# Side-chain recognition at a helical site on an SCF ligase subunit

The target was a subunit, or possibly one domain of a subunit, of the SCF E3 ubiquitin ligase complex from Alexandrium monilatum. Its site was largely helical, with nonpolar patches bordered by charged residues. All structures and outcomes here were computed, not measured.

Target sequence: MAGSSASEDLVRLRSAEGEVFAVPRRAACMSTVVRGIVDGKGAVDEVPLPVGAALLSKVTEYCRHHDGMPPPEIRKPFQSPDLSKYGASEWDAAFAQAVHEQRLLHELTLAAHELGIGCLLDLLCSKTACLIQGKSMEEIRREFSIGADAATVECRMVSEG

Starting minibinder, 64 residues: VSRRRRRSIVAVFRRIERILYGGDENDEEFEERMREVEKEIEEDDELESTDEVFLVAFSFLLSR

Predicted structure:
């Protein structure tokens, strides 16, 4: 058993900028995209992904925590913004909140979709749903705005009836 | 924002709408709304960021 070294069971994921994240194979294979690559090939040195390093850092943090064991889907519909009341662990709820506070929620959600990480996608879509439920567009803009691109949209926000 | 990116955003938006309203809409009504969202996103050439596309999609959710 010694072995395992983590290094022998690791998959090297390379971000768009070239930063490498070594994660256990079972954690990396929570992504159906990564699993398809590593299962379809022999020794794979690195798996390049079209995902930025900040996003891949969050992906690998999530996947290491769950260690290849996806949590159950979060129960819907919501009547509270607290995901832990609907089956999300306290860790998952805090992870999603931190991602939102770092202004990465939409981008990480897209990365989860593109990488085929269904449980992460469910968590982040559920967080987004909780954040927008019951809010006006102005409240949503405030909740998600910030950054140059968001400021541009705010100036052009569609407010038609 | 590339066409592939816009399709990914629509796919994510479909999941979010199902989470918010899935019990209240039948599949035909849901698909019609998704076609409207996809059309609006495709036709707005000034949407240059992910955040902009999401804000447009959210405006459709709130029109429910």
């Amino acid at each position: 058993m010694a072995g395992s070294s983590a290094s022998e069971d690791l998959v090297r994921l390379r971000s768009a900028e070239g930063e490498v994240f070594a994660v256990p194979r079972r954690a990396a294979c929570m992504s159906t995209v990564v699993r398809g690559i590593v299962d379809g090939k022999g020794a794979v040195d690195e798996v390049p992904l079209p995902v930025g390093a900040a996003l891949l850092s969050k992906v690998t943090e999530y996947c290491r925590h769950h260690d290849g064991m996806p949590p159950p889907e979060i129960r819907k519909p919501f009547q509270s913004p607290d995901l832990s009341k609907y089956g999300a662990s306290e860790w998952d709820a805090a992870f999603a909140q931190a991602v939102h506070e770092q202004r990465l929620l939409h981008e990480l959600t897209l990365a989860a979709h593109e990488l085929g990480i269904g449980c992460l996608l469910d968590l982040l879509c559920s967080k987004t749903a909780c954040l927008i439920q019951g809010k006006s567009m102005e409240e949503i803009r405030r909740e998600f705005s910030i950054g140059a691109d968001a400021a541009t949209v705010e100036c052009r926000m569609v407010s038609e009836g | 924002v590339s066409r592939r990116r816009r399709r990914s955003i629509v796919a994510v938006f479909r999941r979010i709408e199902r989470i918010l309203y899935g019990g209240d809409e039948n599949d035909e009504e849901f698909e019609e709304r998704m076609r409207e969202v996809e059309k609006e996103i495709e036709e707005d050439d000034e949407l240059e960021s992910t955040d902009e596309v999401f804000l447009v999609a959210f405006s459709f959710l709130l029109s429910r």

The binder's first helix lay along target Leu110, His113 and Cys125, and its third faced target His106, Ile132 and Met137. Below, substituted residues belong to the binder, and the partners they touch belong to the target. The working design means the best so far.

## Trial 1

E52L, F58I and S59A came together. Glu52 had grazed Asp149, Phe58 had touched His106, Thr128, Ile132 and Ile140, and Ser59 had met Met137. Predicted binding was weaker than at the start.

Leu52 reached Asp149 and Ala59 added Met157, but Ile58 lost His106 and Thr128. The smaller side chain may have underfilled the ring's space.

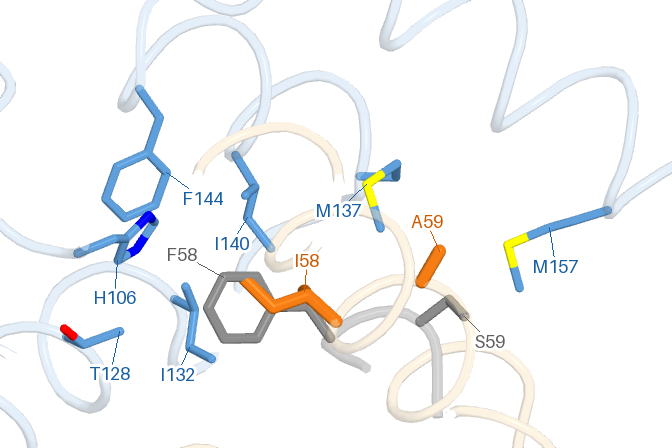
F58I and S59A near target His106, Ile132 and Met137, with old side chains gray, new ones orange and target residues blue. Dashes in these pictures mark polar contacts in a single prediction; only those that persist from model to model count as bonds in the text.

## Trial 2

E46Q changed a loop residue without steady contacts, while S59G and L62M changed neighbors of Met137; Leu62 also touched Ser136. Predicted binding stayed about level.

Gly59 only brushed Met137, and Met62 traded Ser136 for Ile140, apparently an even exchange. The starting design remained.

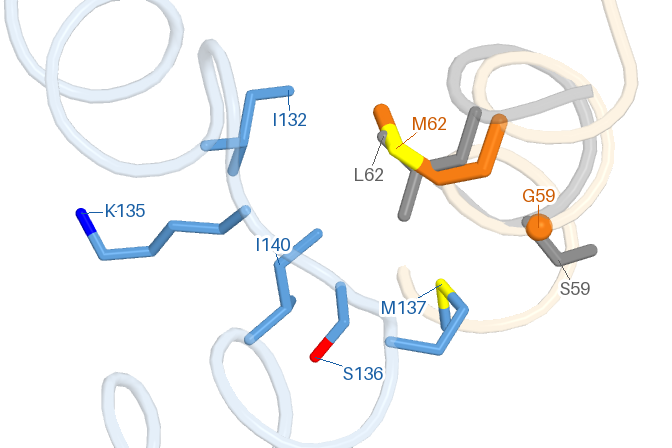
L62M and S59G near target Ser136, Met137 and Ile140.

## Trial 3

L55D replaced a leucine against Met137 and Arg141, and F58Y added a hydroxyl to the ring between His106 and Ile132. The pair was predicted to bind more tightly and became the working design.

Asp55 formed a salt bridge with Arg141 and touched Ile146. Tyr58 kept the ring's contacts, added Met137 and Phe144, and hydrogen-bonded to His106. Either new polar pairing could have helped.

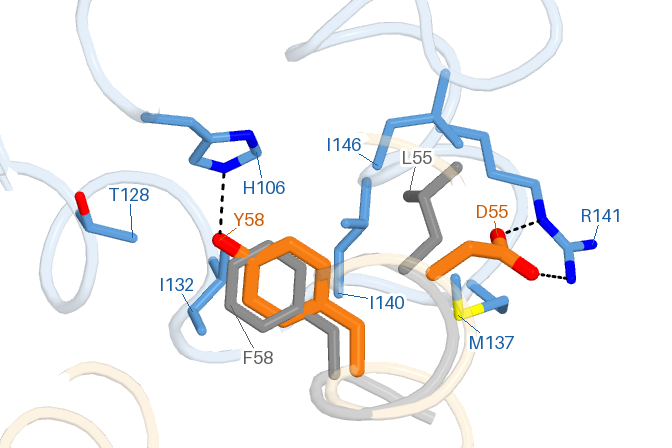
F58Y and L55D near target His106, Ile132 and Arg141.

## Trial 4

S8E and S59E replaced serines, the first hydrogen-bonded to Glu114, the second skimming Met137 and Arg141. Against the working design, predicted strength was equivalent.

Glu59 paired with Arg141, while Glu8 touched His113 but brought negative charge beside Glu114. Attraction and repulsion may have cancelled, and neither was kept.

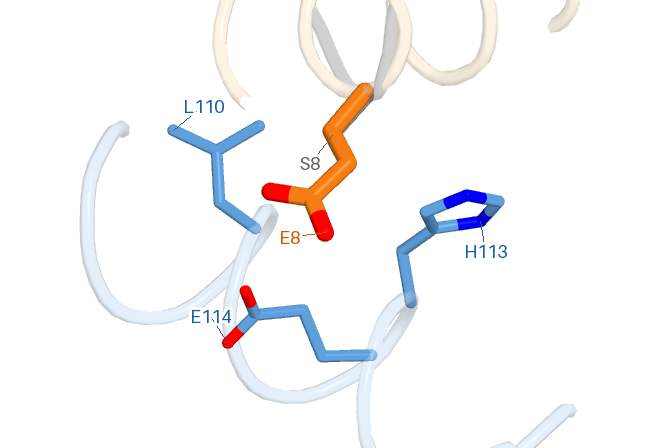
S8E near target Leu110, His113 and Glu114.

## Trial 5

R5K and V12I altered Arg5, which bridged to Glu107 and touched Leu110, and Val12, set against Thr109, Leu110 and His113. Modelled binding held about steady, so the working design stood.

Lys5 lost the salt bridge, which suggested it was dispensable. Ile12 found no new partner for its extra carbon.

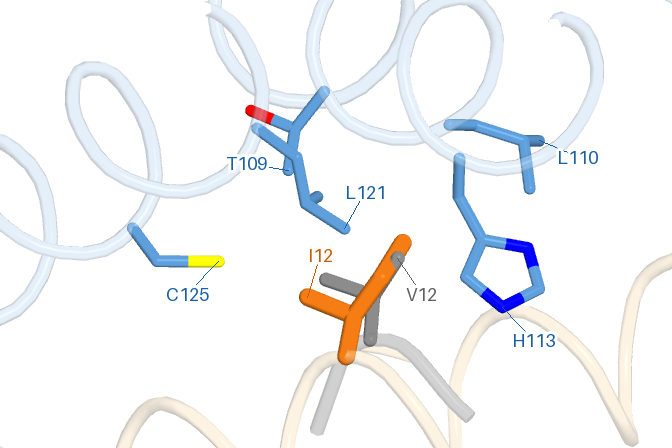
V12I near target Thr109, Leu110 and His113.

## Trial 6

I16Q, T50R and Y58S replaced Ile16, against Cys125, Thr128 and Ala129; Thr50, hydrogen-bonded to Glu107; and Tyr58, anchored at His106. The variant was expected to bind far less tightly and was dropped.

Arg50 gained a salt bridge to Glu107, but Gln16 lost Ala129 and Ser58 retained only Met137. Lost nonpolar packing probably outweighed the charge pair.

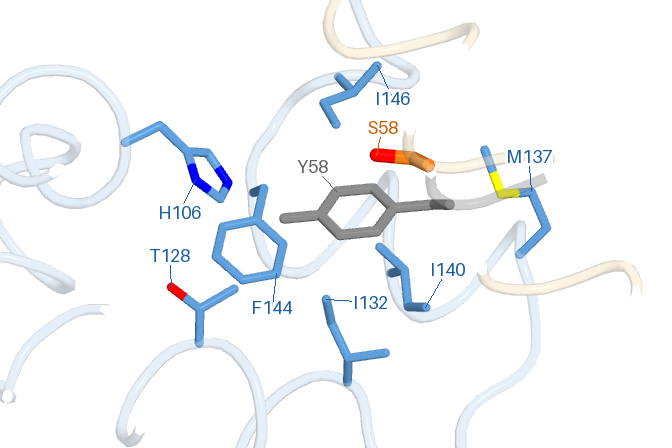
Y58S near target His106, Ile132 and Phe144.

## Trial 7

S8E and T50I removed hydroxyls bonded to Glu114 and Glu107, respectively, and S59K replaced the serine near Arg141. Predicted affinity was comparable to the working design's, which was retained.

Ile50 touched Leu110, while Glu8 and Lys59 each sat near a like charge, and binder Arg5 lost its salt bridge. These polar details seemed to matter little.

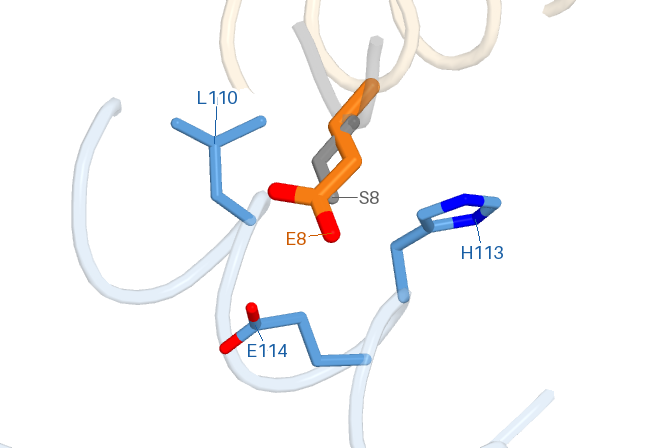
S8E beside target His113 and Glu114.

## Trial 8

D51S replaced an aspartate grazing His106 and Ile146, and L62M a leucine against Ser136, Met137 and Ile140. Computed binding was essentially unchanged, and the pair was set aside.

Ser51 made only glancing contacts. Met62 kept Met137 and Ile140, suggesting that another flexible nonpolar chain served equally well.

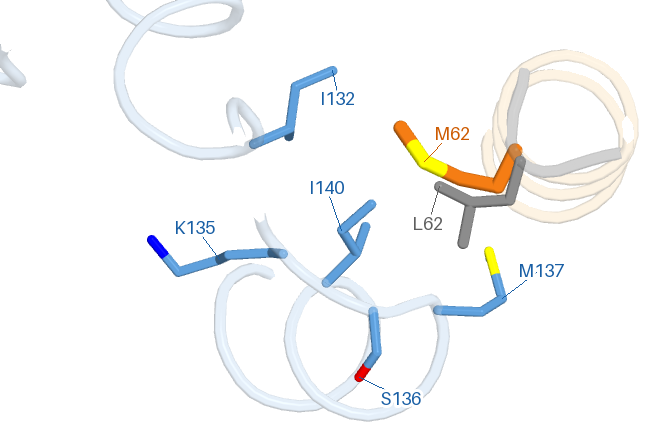
L62M near target Ser136, Met137 and Ile140.

## Trial 9

R5F and D55E changed the residues salt-bridged to Glu107 and Arg141, respectively. They left the binder with a looser predicted hold and were discarded.

Glu55 preserved its bridge, but Phe5 had no steady contact, and binder Thr50 lost its hydrogen bond to Glu107. Losing Arg5's contact with Leu110 may have contributed, though the longer acid could also have been responsible.

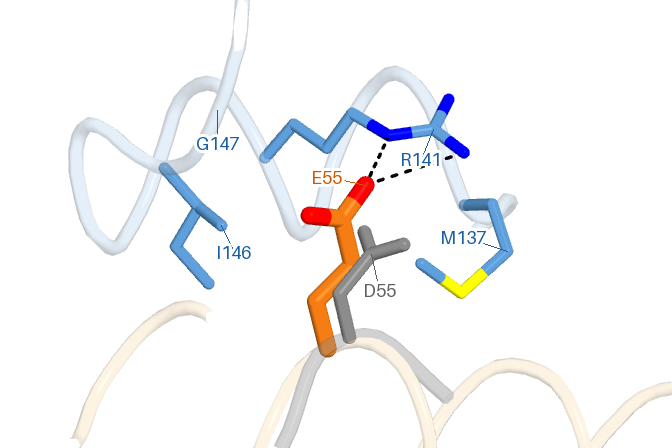
D55E near target Met137, Arg141 and Ile146.

## Trial 10

S8M, L20Y and S59R replaced Ser8, bonded to Glu114; Leu20, against Ala129, Ile132 and Gln133; and Ser59, near Arg141. Predicted binding was stronger, and this became the working design.

Met8 spread across Leu110, His113 and Glu114, while Tyr20 kept Ile132 and Gln133. Binder Arg4 and Arg15 gained salt bridges to target Glu114 and Asp122, respectively. A better-seated first helix plausibly explained the gain, despite Arg59 lying near positive Arg141.

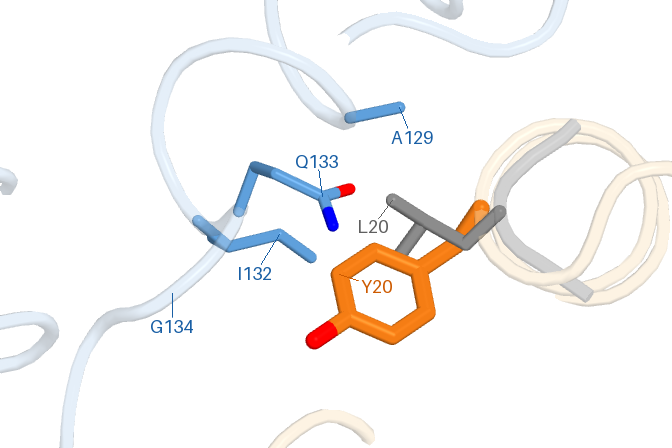
L20Y near target Ala129, Ile132 and Gln133.

## Trial 11

I9L, R59L and L62F changed Ile9, against Leu110; Arg59, near Arg141; and Leu62, against Ser136, Met137 and Ile140. Predicted binding fell sharply, and the working design stood.

Leu9 kept Leu110 and Leu59 met Met137, but Phe62 shifted to Ile132 and Ile140. Binder Val12 and Phe54 both lost Leu110, hinting that the rigid ring or altered branching had disturbed the fit.

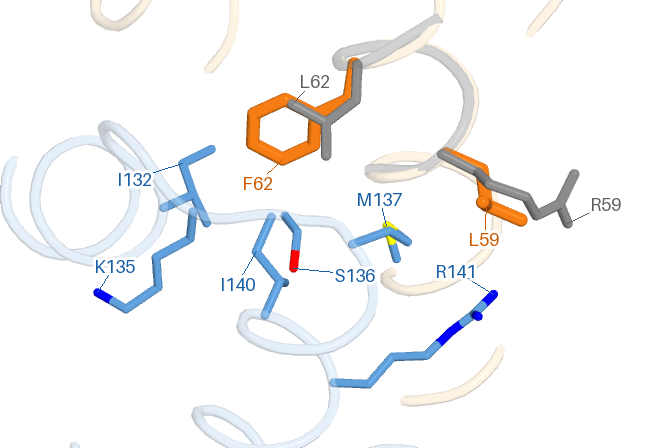
L62F and R59L near target Ile132, Met137 and Ile140.

## Trial 12

R5L, Y58Q and R59D replaced the partner of Glu107, the ring bonded to His106 and the arginine near Arg141. The variant was expected to bind less tightly and was not kept.

Leu5 made only faint contacts, and Asp59 touched Met137. Gln58 still hydrogen-bonded to His106 but otherwise met only Ile132, suggesting that the bond could not replace the ring's packing.

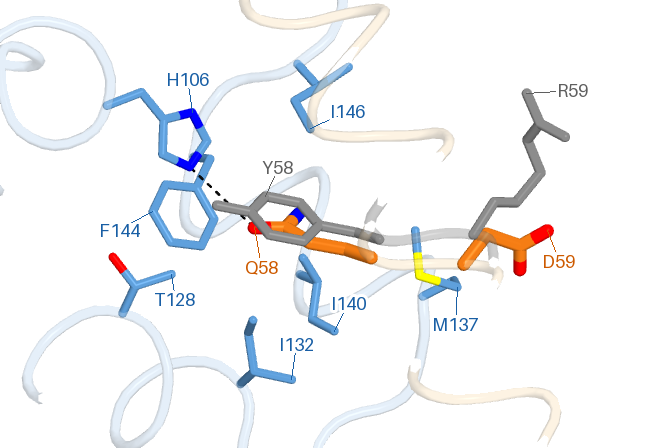
Y58Q and R59D near target His106, Ile132 and Met137.

## Trial 13

R15Q replaced an arginine that touched Leu121 and Cys125 and bridged to Asp122; S63A changed a loop residue without steady contacts. Modelled affinity matched the working design's, and neither was adopted.

Gln15 kept the packing without the bridge, so the charge appeared unnecessary.

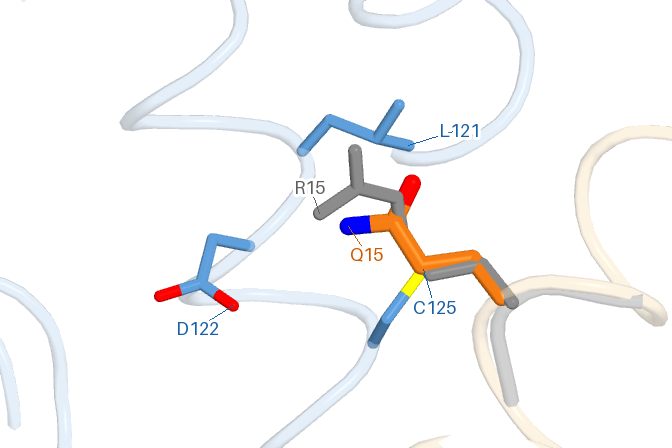
R15Q near target Leu121, Asp122 and Cys125.

## Trial 14

R15K and R59M replaced the arginines near Asp122 and Arg141, respectively. Predicted binding remained about level, leaving the working design in place.

Lys15 also kept Leu121 and Cys125 without the bridge. Met59 touched Met137 and removed a like-charge pairing to no evident benefit, consistent with a tolerant position.

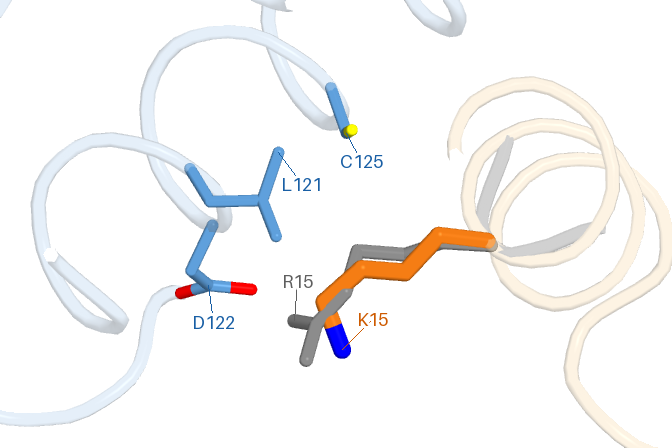
R15K near target Leu121, Asp122 and Cys125.

## Trial 15

I16E, G22P and F54L altered Ile16, against Cys125 and Thr128; loop residue Gly22, brushing Pro77; and Phe54, against His106 and Leu110. The predicted hold became much looser, and the set was dropped.

Pro22 still brushed Pro77, Leu54 lost Leu110, and binder hydrogen bonds from Thr50 and Asp51 vanished. Glu16 kept its neighbors, but burying a carboxylate among uncharged residues was probably costly.

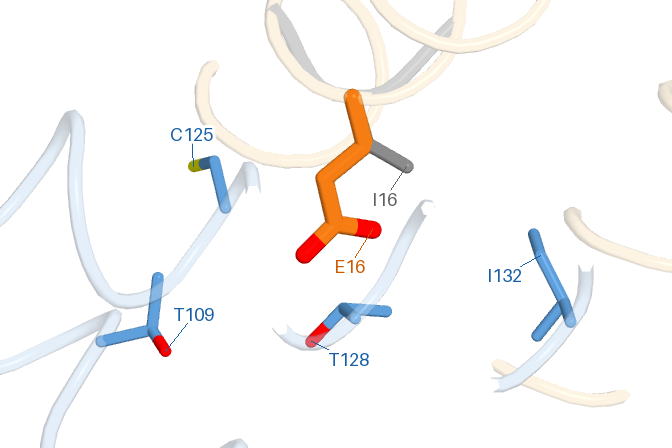
I16E near target Cys125, Thr128 and Ile132.

## Trial 16

R4K, V12I and F54V changed the partner of Glu114, the valine against Thr109, Leu110 and His113, and the ring against His106 and Leu110. Predicted strength was equivalent, so the working design remained.

Lys4 and Ile12 preserved their contacts. Val54 made only light ones, and binder Asp51 switched its hydrogen bond from target His106 to the Gly147 backbone. The ring at 54 thus seemed dispensable.

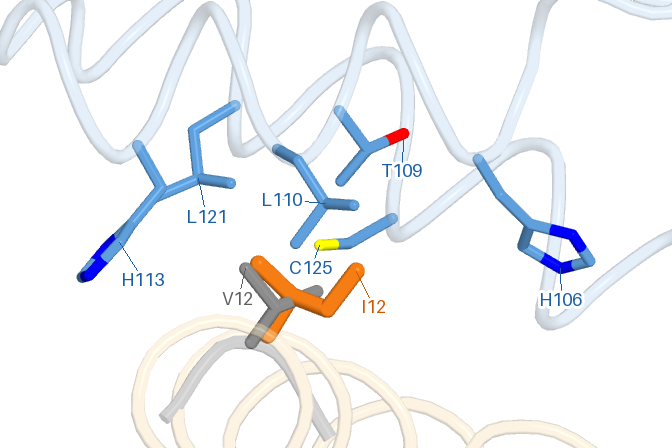
V12I near target Thr109, Leu110 and His113.

## Trial 17

I16M, D51F and F54N replaced Ile16, against Cys125 and Thr128; Asp51, bonded to His106 and touching Ile146; and Phe54, against His106 and Leu110. Computed binding declined, and the variant was discarded.

Met16 added Ala129, Phe51 kept only Ile146, and Asn54 only His106. Losing the hydrogen bond or making position 54 polar may have hurt, but the contacts singled out no cause.

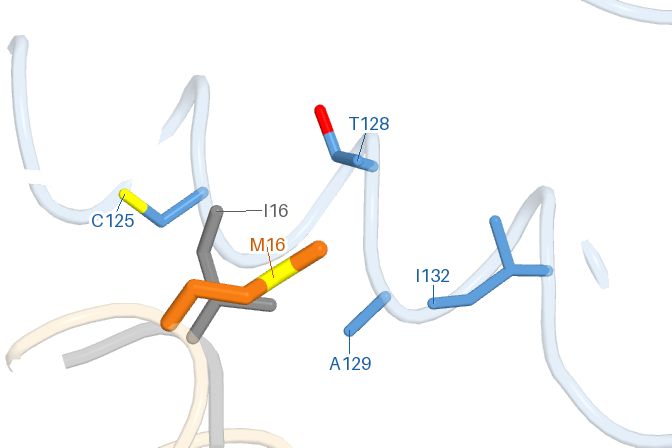
I16M near target Cys125, Thr128 and Ala129.

## Trial 18

Y58R and R59E replaced the ring bonded to His106 and the arginine near Arg141. The pair was predicted to bind far less tightly and was not kept.

Glu59 bridged to Arg141, but Arg58 lost His106, Thr128 and Met137 and placed a charge among Ile132, Ile140 and Phe144. Since glutamate at 59 had been tolerated earlier, Arg58 was the likelier cause.

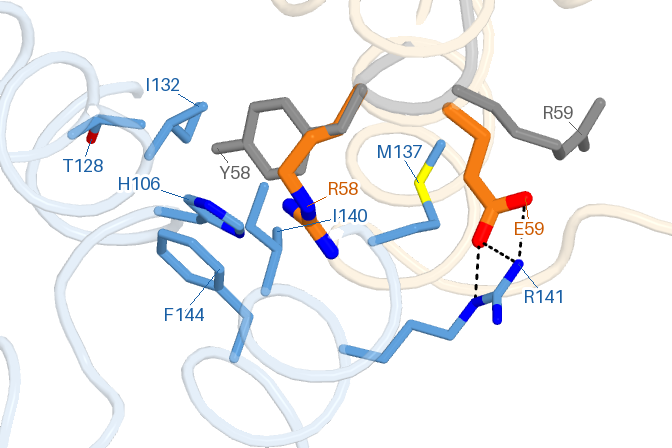
Y58R and R59E near target His106, Ile140 and Arg141.

## What the target favored

The best design came from trial 10 and carried S8M, L20Y, L55D, F58Y and S59R. It was predicted to bind far better than the start, with a confidently modelled interface.

Final sequence: VSRRRRRMIVAVFRRIERIYYGGDENDEEFEERMREVEKEIEEDDELESTDEVFDVAYRFLLSR

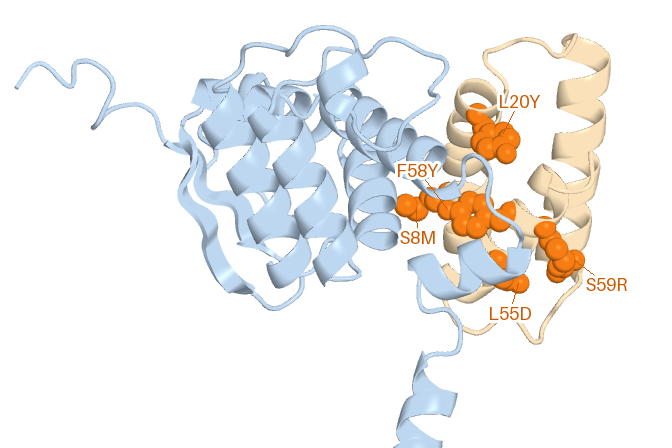
The final complex, with target pale blue, binder pale orange and side chains changed from the start as orange spheres.

The predictions most clearly favored an aromatic ring at binder position 58, with tyrosine covering the target's Ile132, Ile140 and Phe144 while hydrogen-bonding to His106. They also favored isoleucine at 16 against target Cys125 and Thr128, valine or isoleucine at 12, and leucine or methionine at 62. Binder Asp55, opposite target Arg141, and binder Met8 and Tyr20 accompanied gains, though none was tested alone. Binder position 59 tolerated varied side chains, and the salt bridges from 5 and 15 appeared optional.

The predictions disfavored nonaromatic residues at binder position 58, polar or charged ones at 16, and possibly a ring at 62 or a hydrophobic residue at 5. Added salt bridges did not rescue variants that gave up the central nonpolar packing.